# Fitting a helical minibinder to a STAS/SEC14 domain protein

A phenylalanine, with its broad, flat ring, was the most distinctive residue of the site considered here. It lay on a helix of the target, a STAS/SEC14 domain-containing protein from Candidatus Buchananbacteria, of which the sequence below may be a single domain. All structures and binding outcomes here were computed, and none was measured.

Target sequence: MLTDFELLKTFSVSKQGEKIIKLVMFQGVTDVATNIRQAELIDQAINNVLINDNKFNGLVDLSALGPAAHYPSPKARQIYSDLVNQERLEKIAVIAPQLILRSIMHFIATKTMTNKPIKFFKDYNTALNWLMDKNETFLQIG

Starting binder, a minibinder of 94 residues: NELEEMLEKVVKLFEKLIEKSDDKNDEELDKIMQKMLSLYAKVQKAAQSGDDSDKHKKEEKEIEKELKKLKKKIIKKMKEDGDDDDEEFEELLQ

Folding the sequences together gives this model.
């Protein structure tokens, strides 16, 4: 069973600029109680970097999970659902290179019943470009 | 590799099942997803090994058996839910 200190090494949470909260998952956990605790620690880490009422976007990077991906327990899914449904969150990009990871995350997203835009990407740069809002590249005046 | 191809077909079948299912909180769907994740991990480990030992070949046969069982379970669930689209369904059964 992993301790809190060991669980804190299974993910990272950081800000990227003023508007993006980045979550990177390095390792999932199989034990139900530990799976719930991981979700609680992720929730705490995200709330620790959110020190104001400003809107933000989520960037969830699952590319390092690979074979260690685990389906979260119902309680862990509820914690993630509460995070996703908060008013300050505008949209979420999920990086999941493997087909099965995208299917898992799509299935979880359907269970959260969120109205937030969620998009799935194979790589970091396309996800980030979508989150940073598109530079409008059209020219109306020649 | 052959196991990765089998897993991909199982995943695609599951996606069809959840697409047509009205009850996405079905506990059986949760169990199927958990099993797919477990098999994904085993298939990826087997594909990276390159080991040609008898033990490795036995492990691959067990994974193949589990994939076939899971495929049958998904097909059975699709029939129970009345998602019987004969032409598209038959193509996926191959």
């Amino acid at each position: 069973m992993l301790t809190d200190f060991e669980l804190l090494k299974t993910f990272s949470v950081s800000k990227q600029g003023e508007k993006i909260i980045k979550l990177v998952m390095f390792q999932g956990v199989t034990d139900v109680a530990t799976n719930i605790r991981q979700a609680e620690l992720i929730d705490q880490a995200i709330n620790n970097v959110l020190i104001n009422d400003n809107k933000f976007n989520g960037l969830v990077d699952l590319s390092a999970l690979g074979p260690a991906a685990h389906y979260p327990s119902p309680k862990a899914r509820q914690i993630y659902s509460d995070l996703v449904n908060q008013e300050r969150l505008e949209k979420i990009a999920v990086i999941a290179p493997q087909l099965i990871l995208r299917s898992i995350m799509h299935f979880i997203a359907t269970k959260t019943m969120t109205n937030k835009p969620i998009k799935f990407f194979k790589d970091y740069n396309t996800a980030l470009n979508w989150l940073m809002d598109k530079n409008e590249t059209f020219l109306q005046i020649g | 590799n052959e196991l990765e191809e089998m897993l991909e077909k199982v995943v695609k079948l599951f996606e069809k099942l959840i697409e047509k299912s009205d009850d996405k909180n079905d506990e059986e769907l949760d169990k199927i997803m958990q099993k797919m994740l477990s098999l994904y991990a085993k298939v990826q480990k087997a594909a990276q090994s390159g080991d040609d030992s008898d033990k490795h070949k036995k492990e691959e046969k067990e994974i193949e058996k589990e994939l076939k069982k899971l495929k049958k379970k998904i097909i059975k669930k699709m029939k129970e839910d009345g998602d019987d689209d004969d032409e598209e369904f038959e193509e996926l059964l191959q």

The starting design could not be placed on the target with confidence. At each step, a script edited the baseline, meaning the best design so far, and the result was compared with that baseline.

## Facing target F107 and the P67–Y71 loop

The first step combined I18V, in the binder's first helix, with L37T, in its second, and the takeaway was that predicted binding improved greatly. The binder now had a definite position, with V18 against target F107 and T37 against target H70. Both edits shortened a side chain, which may have let the helices settle closer to the target, but neither could be credited separately. Both were carried forward.

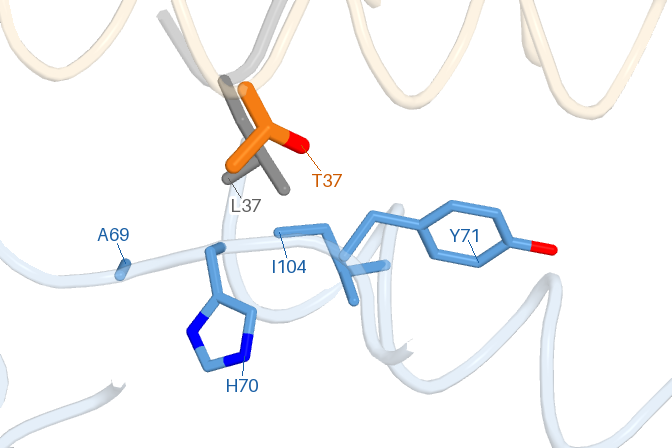
L37T is shown near target A69, H70, Y71 and I104, with the old side chain gray, the new one orange and the target's residues blue. In every panel, a dashed line is a polar contact in that particular model; some don't hold up in repeat predictions, and the text doesn't count them.

The thing to know about M33A, in the second helix, was that it strengthened the predicted interaction. Methionine had touched target Y71, I104 and F107, while alanine reached only Y71 and F107. Elsewhere, binder V11 came to rest on target I100 and binder Y40 on target G66, although binder K24 left target T110. Removing a long side chain from between aromatic rings may have allowed a better fit along the rest of the interface. A33 joined the baseline.

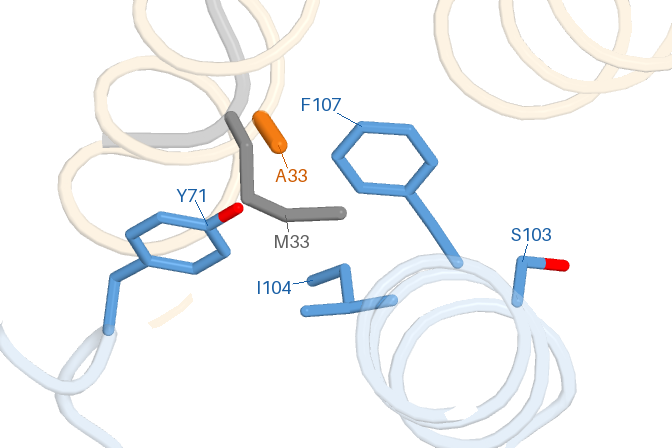
M33A is shown with target Y71, S103, I104 and F107.

Versus the baseline, V18M was predicted to bind worse. Valine and methionine both lay against target F107, so the longer side chain found no additional partner. A compact residue probably suited this spot better than a flexible one that had to be held still beside the ring. V18 stayed.

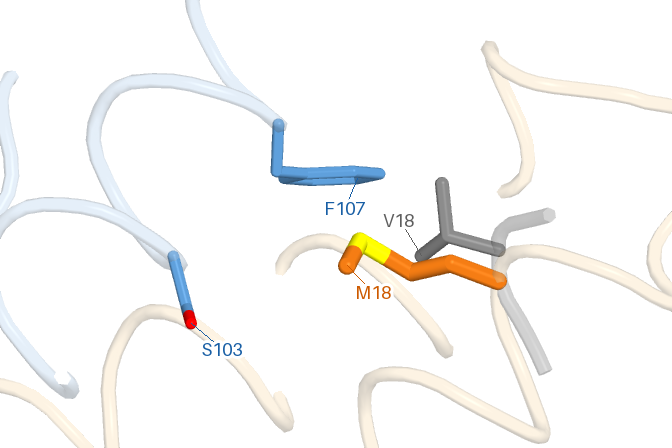
V18M is shown beside target S103 and F107.

The effect of A41W on predicted binding was detrimental. Alanine, in the second helix, had rested on target P67. Tryptophan kept that contact and added a hydrogen bond to the proline's backbone. The cost of fitting so large a ring against the target's loop may have outweighed the new bond, and A41 was retained.

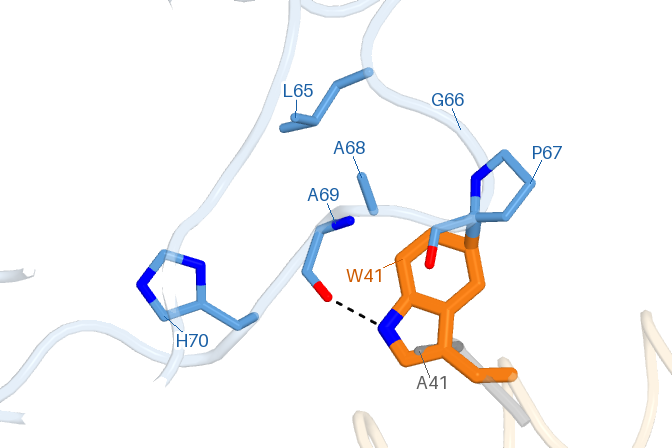
A41W is shown along the target loop from L65 to H70, including P67.

## Along the target helix from L99 to F107

For predicted binding, K12R was beneficial. The lysine, in the first helix, had only grazed target L99, whereas arginine lay properly against it. Both carry a positive charge, so the gain plausibly came from the longer reach and flat guanidinium group of arginine, which can cover a hydrophobic side chain while remaining partly in water. The edit was kept, even though binder Y40 lost a hydrogen bond to target Q98.

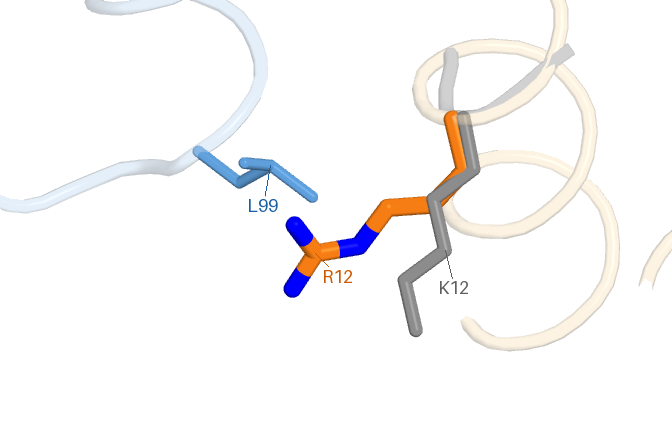
K12R is shown next to target L99.

The binder was next altered by L29I, in the second helix, and its predicted grip was thereby greatly loosened. Both residues touched target F107, and the variant even gained contacts from binder Q44 to target G66 and from binder Q48 to target P67. The contacts did not explain the loss. Isoleucine branches closer to the backbone than leucine, which may have spoiled the fit against the ring or strained the helix. L29 stayed.

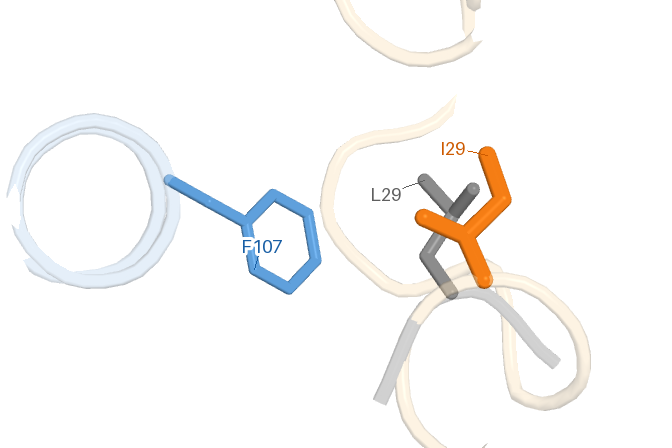
L29I is shown beside target F107.

The takeaway for V11T was that predicted binding held steady. Threonine has nearly the shape of valine, and it met the same target residues, L99 and I100. This first-helix position apparently tolerated a hydroxyl in place of a methyl group. With no gain, the baseline kept V11.

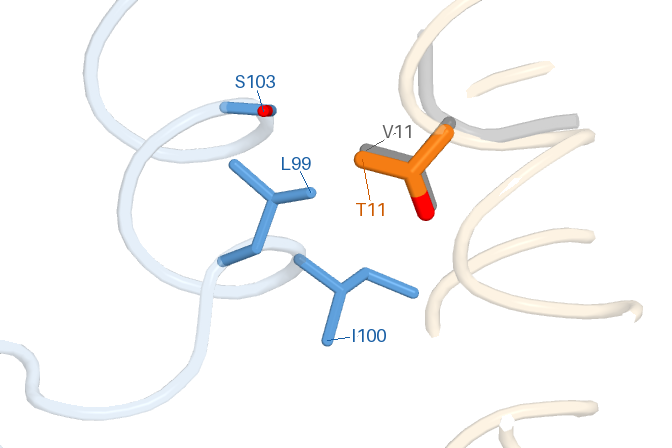
V11T is shown with target L99, I100 and S103.

The thing to know about Y40V was that it severely weakened the predicted interaction. From the second helix, tyrosine had spanned target G66 and P67 on one side and Q98, I100 and L101 on the other. With valine, the binder could no longer be placed reliably. A short side chain presumably could not bridge the target's loop and helix as the ring had. Y40 was retained.

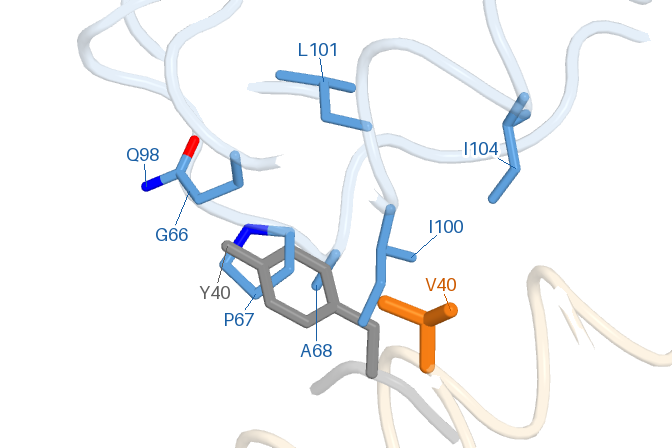
Y40V is shown among target G66, P67, Q98, I100 and L101.

Versus the baseline, a design combining D30E and Y40L was predicted to bind far worse. It too lacked a reliable position on the target. Binder D30, in the second helix, had leaned on and hydrogen-bonded to target Y71, and had formed salt bridges with target R77 and K111. Glutamate kept the charge but lengthened the side chain, while leucine removed the ring at position 40. Given the valine result, losing that ring could have been enough, so the effect of D30E remained unknown. Neither edit was kept.

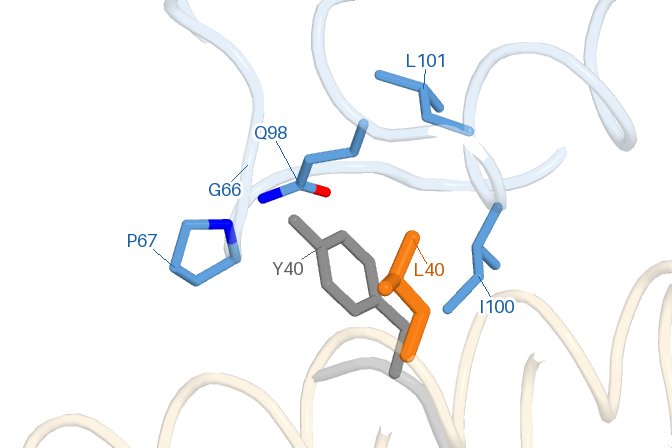
Y40L is shown with target G66, P67, Q98, I100 and L101.

## Around target F107 and K111

The effect of K24E on predicted binding was unfavorable. In the loop between the binder's first and second helices, K24 had made a backbone hydrogen bond to target K111. Glutamate lost it and only brushed target M113. Binder Y40 regained its hydrogen bond to target Q98 and binder Q44 reached target G66, but these did not compensate. An acid might have seemed a good match for the target's lysine, yet no salt bridge formed, perhaps because the loop shifted. K24 stayed.

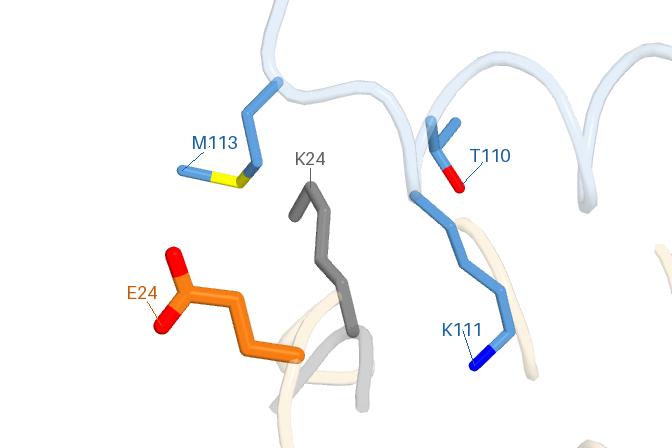
K24E is shown near target T110, K111 and M113.

For predicted binding, F14I was very harmful. Binder F14, in the first helix, had lain against target F107, and with isoleucine no dependable model of the complex emerged. Hydrophobicity alone was evidently insufficient here. The reach and broad face of an aromatic ring were probably needed to meet the target's own ring, and F14 was retained.

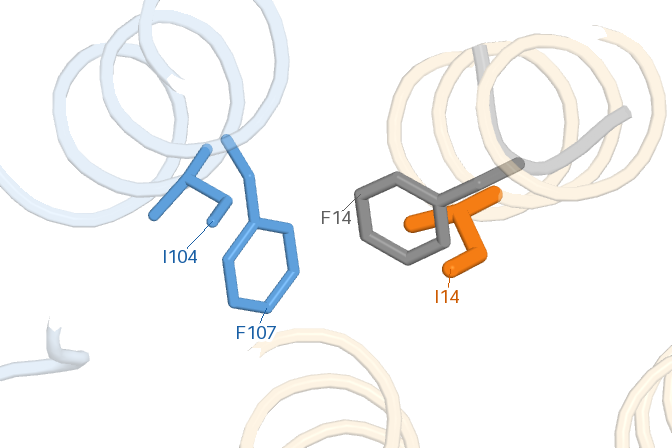
F14I is shown with target I104 and F107.

The binder was then altered by L29A, and its modelled grip was loosened. Alanine still touched target F107, though with less surface to offer, and binder T37 lost its contact with target A69. The penalty was smaller than that of isoleucine. Together, these results suggested that leucine filled the space well, and that underfilling it cost less than filling it with a different shape. L29 again stayed.

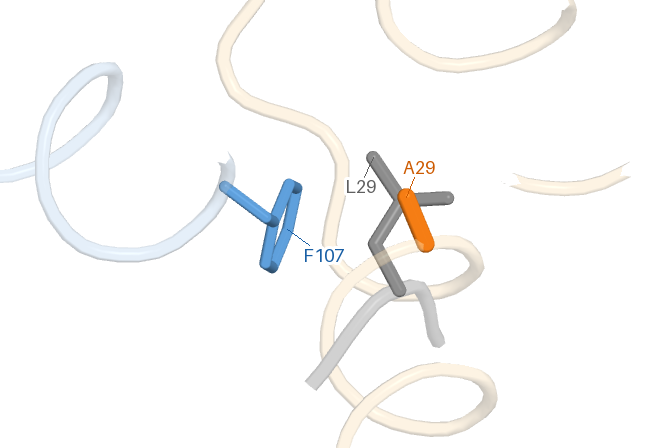
L29A is shown beside target F107.

The takeaway for N25W was that predicted binding deteriorated sharply. This loop asparagine had made only slight contact with target K111. Tryptophan spread over target R77, F107 and T112, and binder M36 moved from target I100 to I104. However, target K111 lost both its backbone hydrogen bond with binder K24 and its salt bridge with binder D30. The bulky ring seemed to have gained surface by disrupting a polar network, and the edit was dropped.

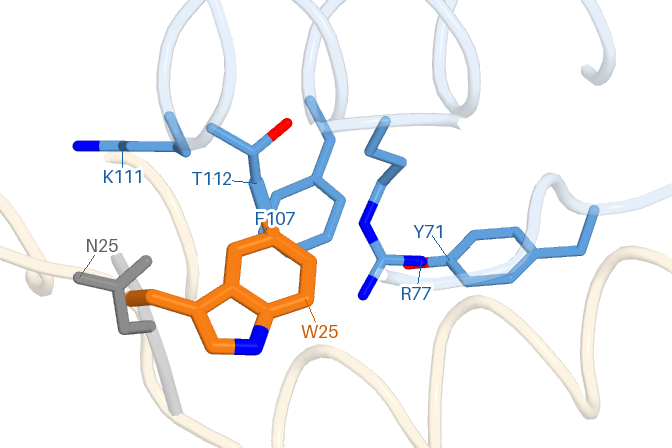
N25W is shown with target Y71, R77, F107, K111 and T112.

## From target Y71 toward L99, I100 and P67

The thing to know about T37L was that it strengthened the predicted interaction. Threonine had touched only target A69 and H70. Leucine kept those contacts and extended to Y71, I100 and I104, probably filling a hydrophobic space between the target's loop and helix. Binder D30 gained contact with target F107 and binder M36 with I104, while binder A33 left F107 and binder Y40 left L101.

This edit entered the baseline and restored the starting residue. Threonine was therefore unnecessary once V18, A33 and R12 were present. That hinted that I18V had driven the first improvement, although it was never tried alone.

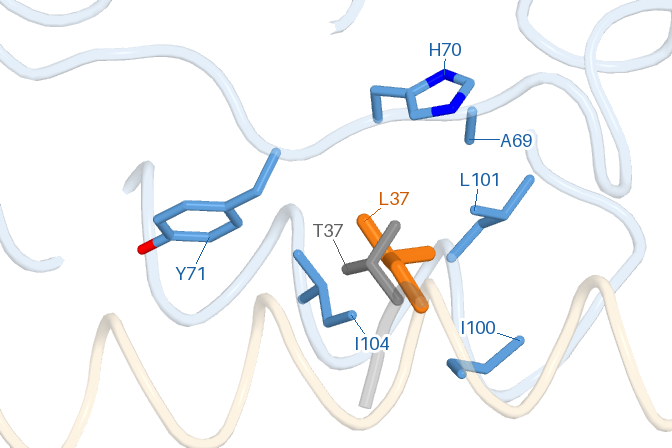
T37L is shown among target A69, H70, Y71, I100, L101 and I104.

Versus the new baseline, V11T was predicted to bind about equally well. Threonine again preserved the contacts with target L99 and I100, although binder L37 slipped off I100. The tolerance at position 11 thus held in both backgrounds, and V11 remained.

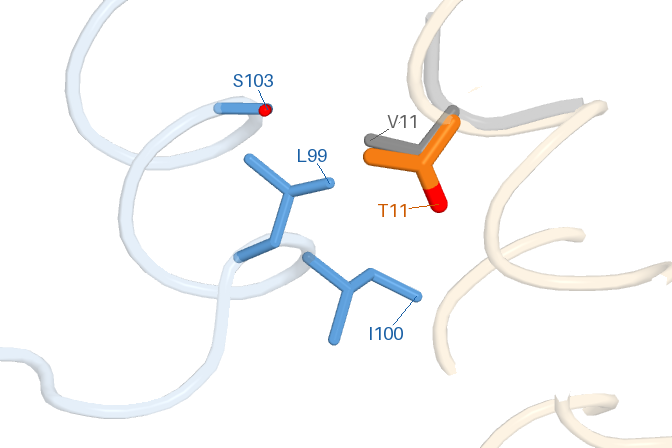
V11T is shown with target L99, I100 and S103.

The effect of L7K, in the first helix, on computed binding was detrimental. Leucine had rested on target I100, but lysine found no lasting partner. Binder R12 lost target L99, binder E15 lost its hydrogen bond to target S103, and binder D30 lost target F107. New contacts from binder F14, A33 and L39, to target S103, F107 and I100 respectively, did not make up for this. Placing a charge beside a hydrophobic patch probably shifted the binder, and L7 was kept.

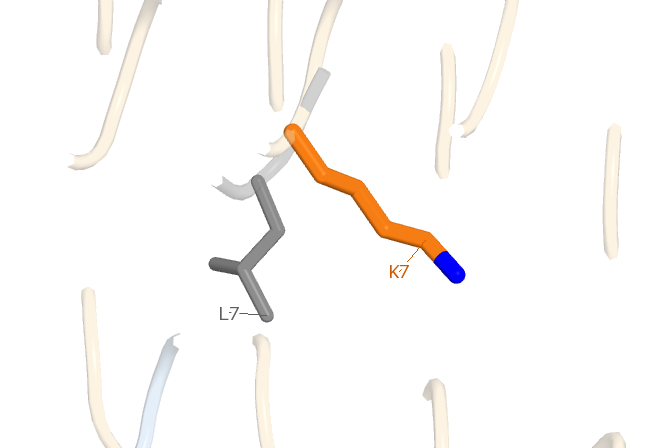
L7K is shown with the old binder laid onto the new pose and no target residue close enough to be drawn.

For predicted binding, the pair D22K and K55D was inconsequential. Position 22 lay in a binder loop and position 55 in the third helix, and neither made persistent contact with the target before or after. These opposite charge reversals also preserved the binder's net charge. Neither was carried forward.

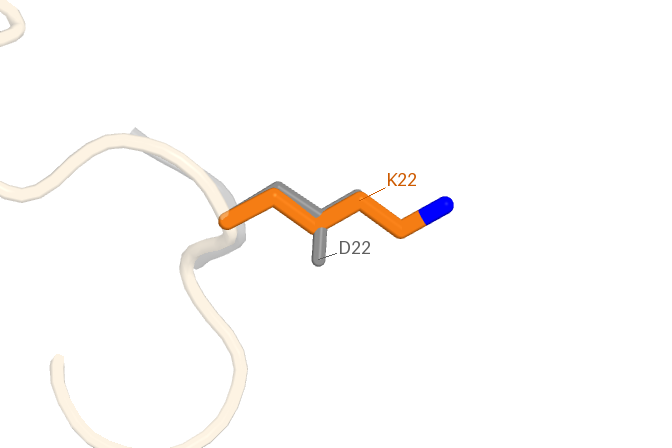
D22K is shown with no target residue close enough to be drawn.

The binder was altered by E8D, in the first helix, and its predicted grip stayed much as it was. Glutamate had lain against target L99, which the shorter aspartate scarcely reached. That contact apparently contributed little, and the baseline kept E8.

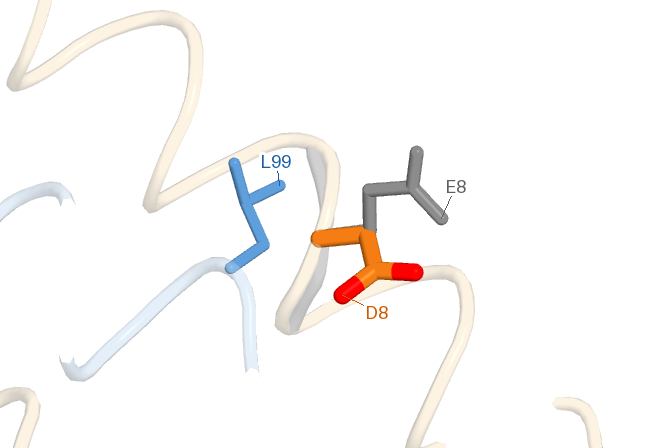
E8D is shown next to target L99.

The takeaway for Q44E, in the second helix, was that predicted binding held steady. Glutamine and glutamate are similar in size, and both rested on target P67. The contact probably depended on their shared carbon chain, leaving the charge of little consequence. Q44 stayed.

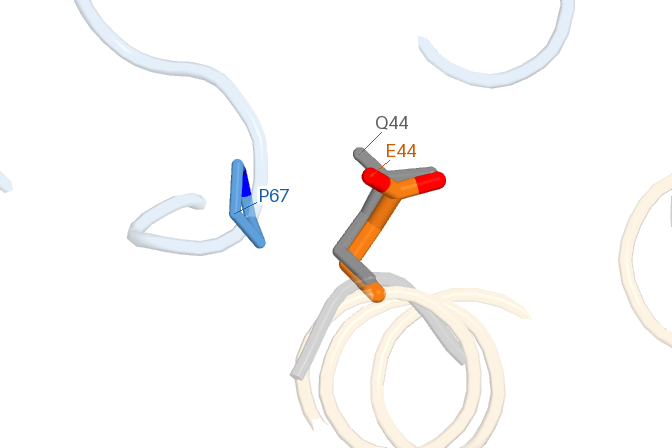
Q44E is shown beside target P67.

## The whole interface

The best design overall was the baseline established by T37L, which differed from the start by K12R, I18V and M33A. It was predicted to bind far better than the starting design, with a confidently modelled interface.

Final binder: NELEEMLEKVVRLFEKLVEKSDDKNDEELDKIAQKMLSLYAKVQKAAQSGDDSDKHKKEEKEIEKELKKLKKKIIKKMKEDGDDDDEEFEELLQ

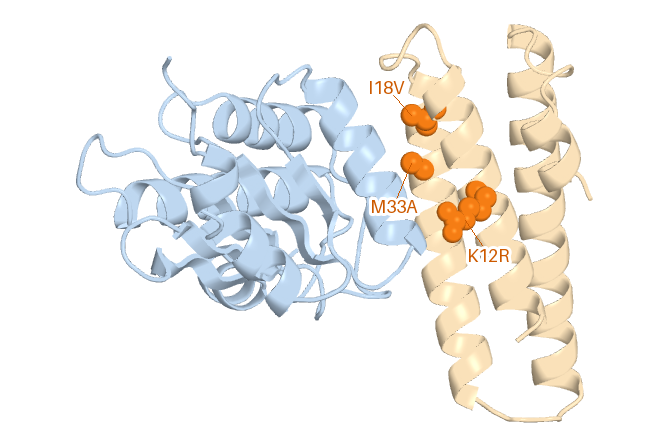
The final complex is shown with the target pale blue, the binder pale orange and the side chains that differ from the start as orange spheres.

## What this target wants from a binder

The predictions favored a closely fitted hydrophobic surface around target F107, with an aromatic ring at binder position 14, a compact valine at 18 and leucine at 29. Between the target's loop and helix, they favored tyrosine at binder position 40, leucine at 37, and alanine at 33 and 41. Near target L99 and I100, leucine was preferred at binder position 7 and arginine at 12, while 11 accepted valine or threonine.

The favored models also held polar contacts: binder D30 with target Y71, R77 and K111, binder K24 with target K111, and binder E15 with target S103. Their individual contributions were not isolated. Binder positions 8 and 44 tolerated conservative edits, and 22 and 55 tolerated a paired charge swap.

The predictions argued against replacing the binder's rings at 14 or 40 with aliphatic side chains, using isoleucine or alanine at 29, adding tryptophan at 25 or 41, and placing lysine at 7 or glutamate at 24. Several poorer designs gained new contacts, so the better guide was whether a side chain fitted its space while preserving the interactions around it.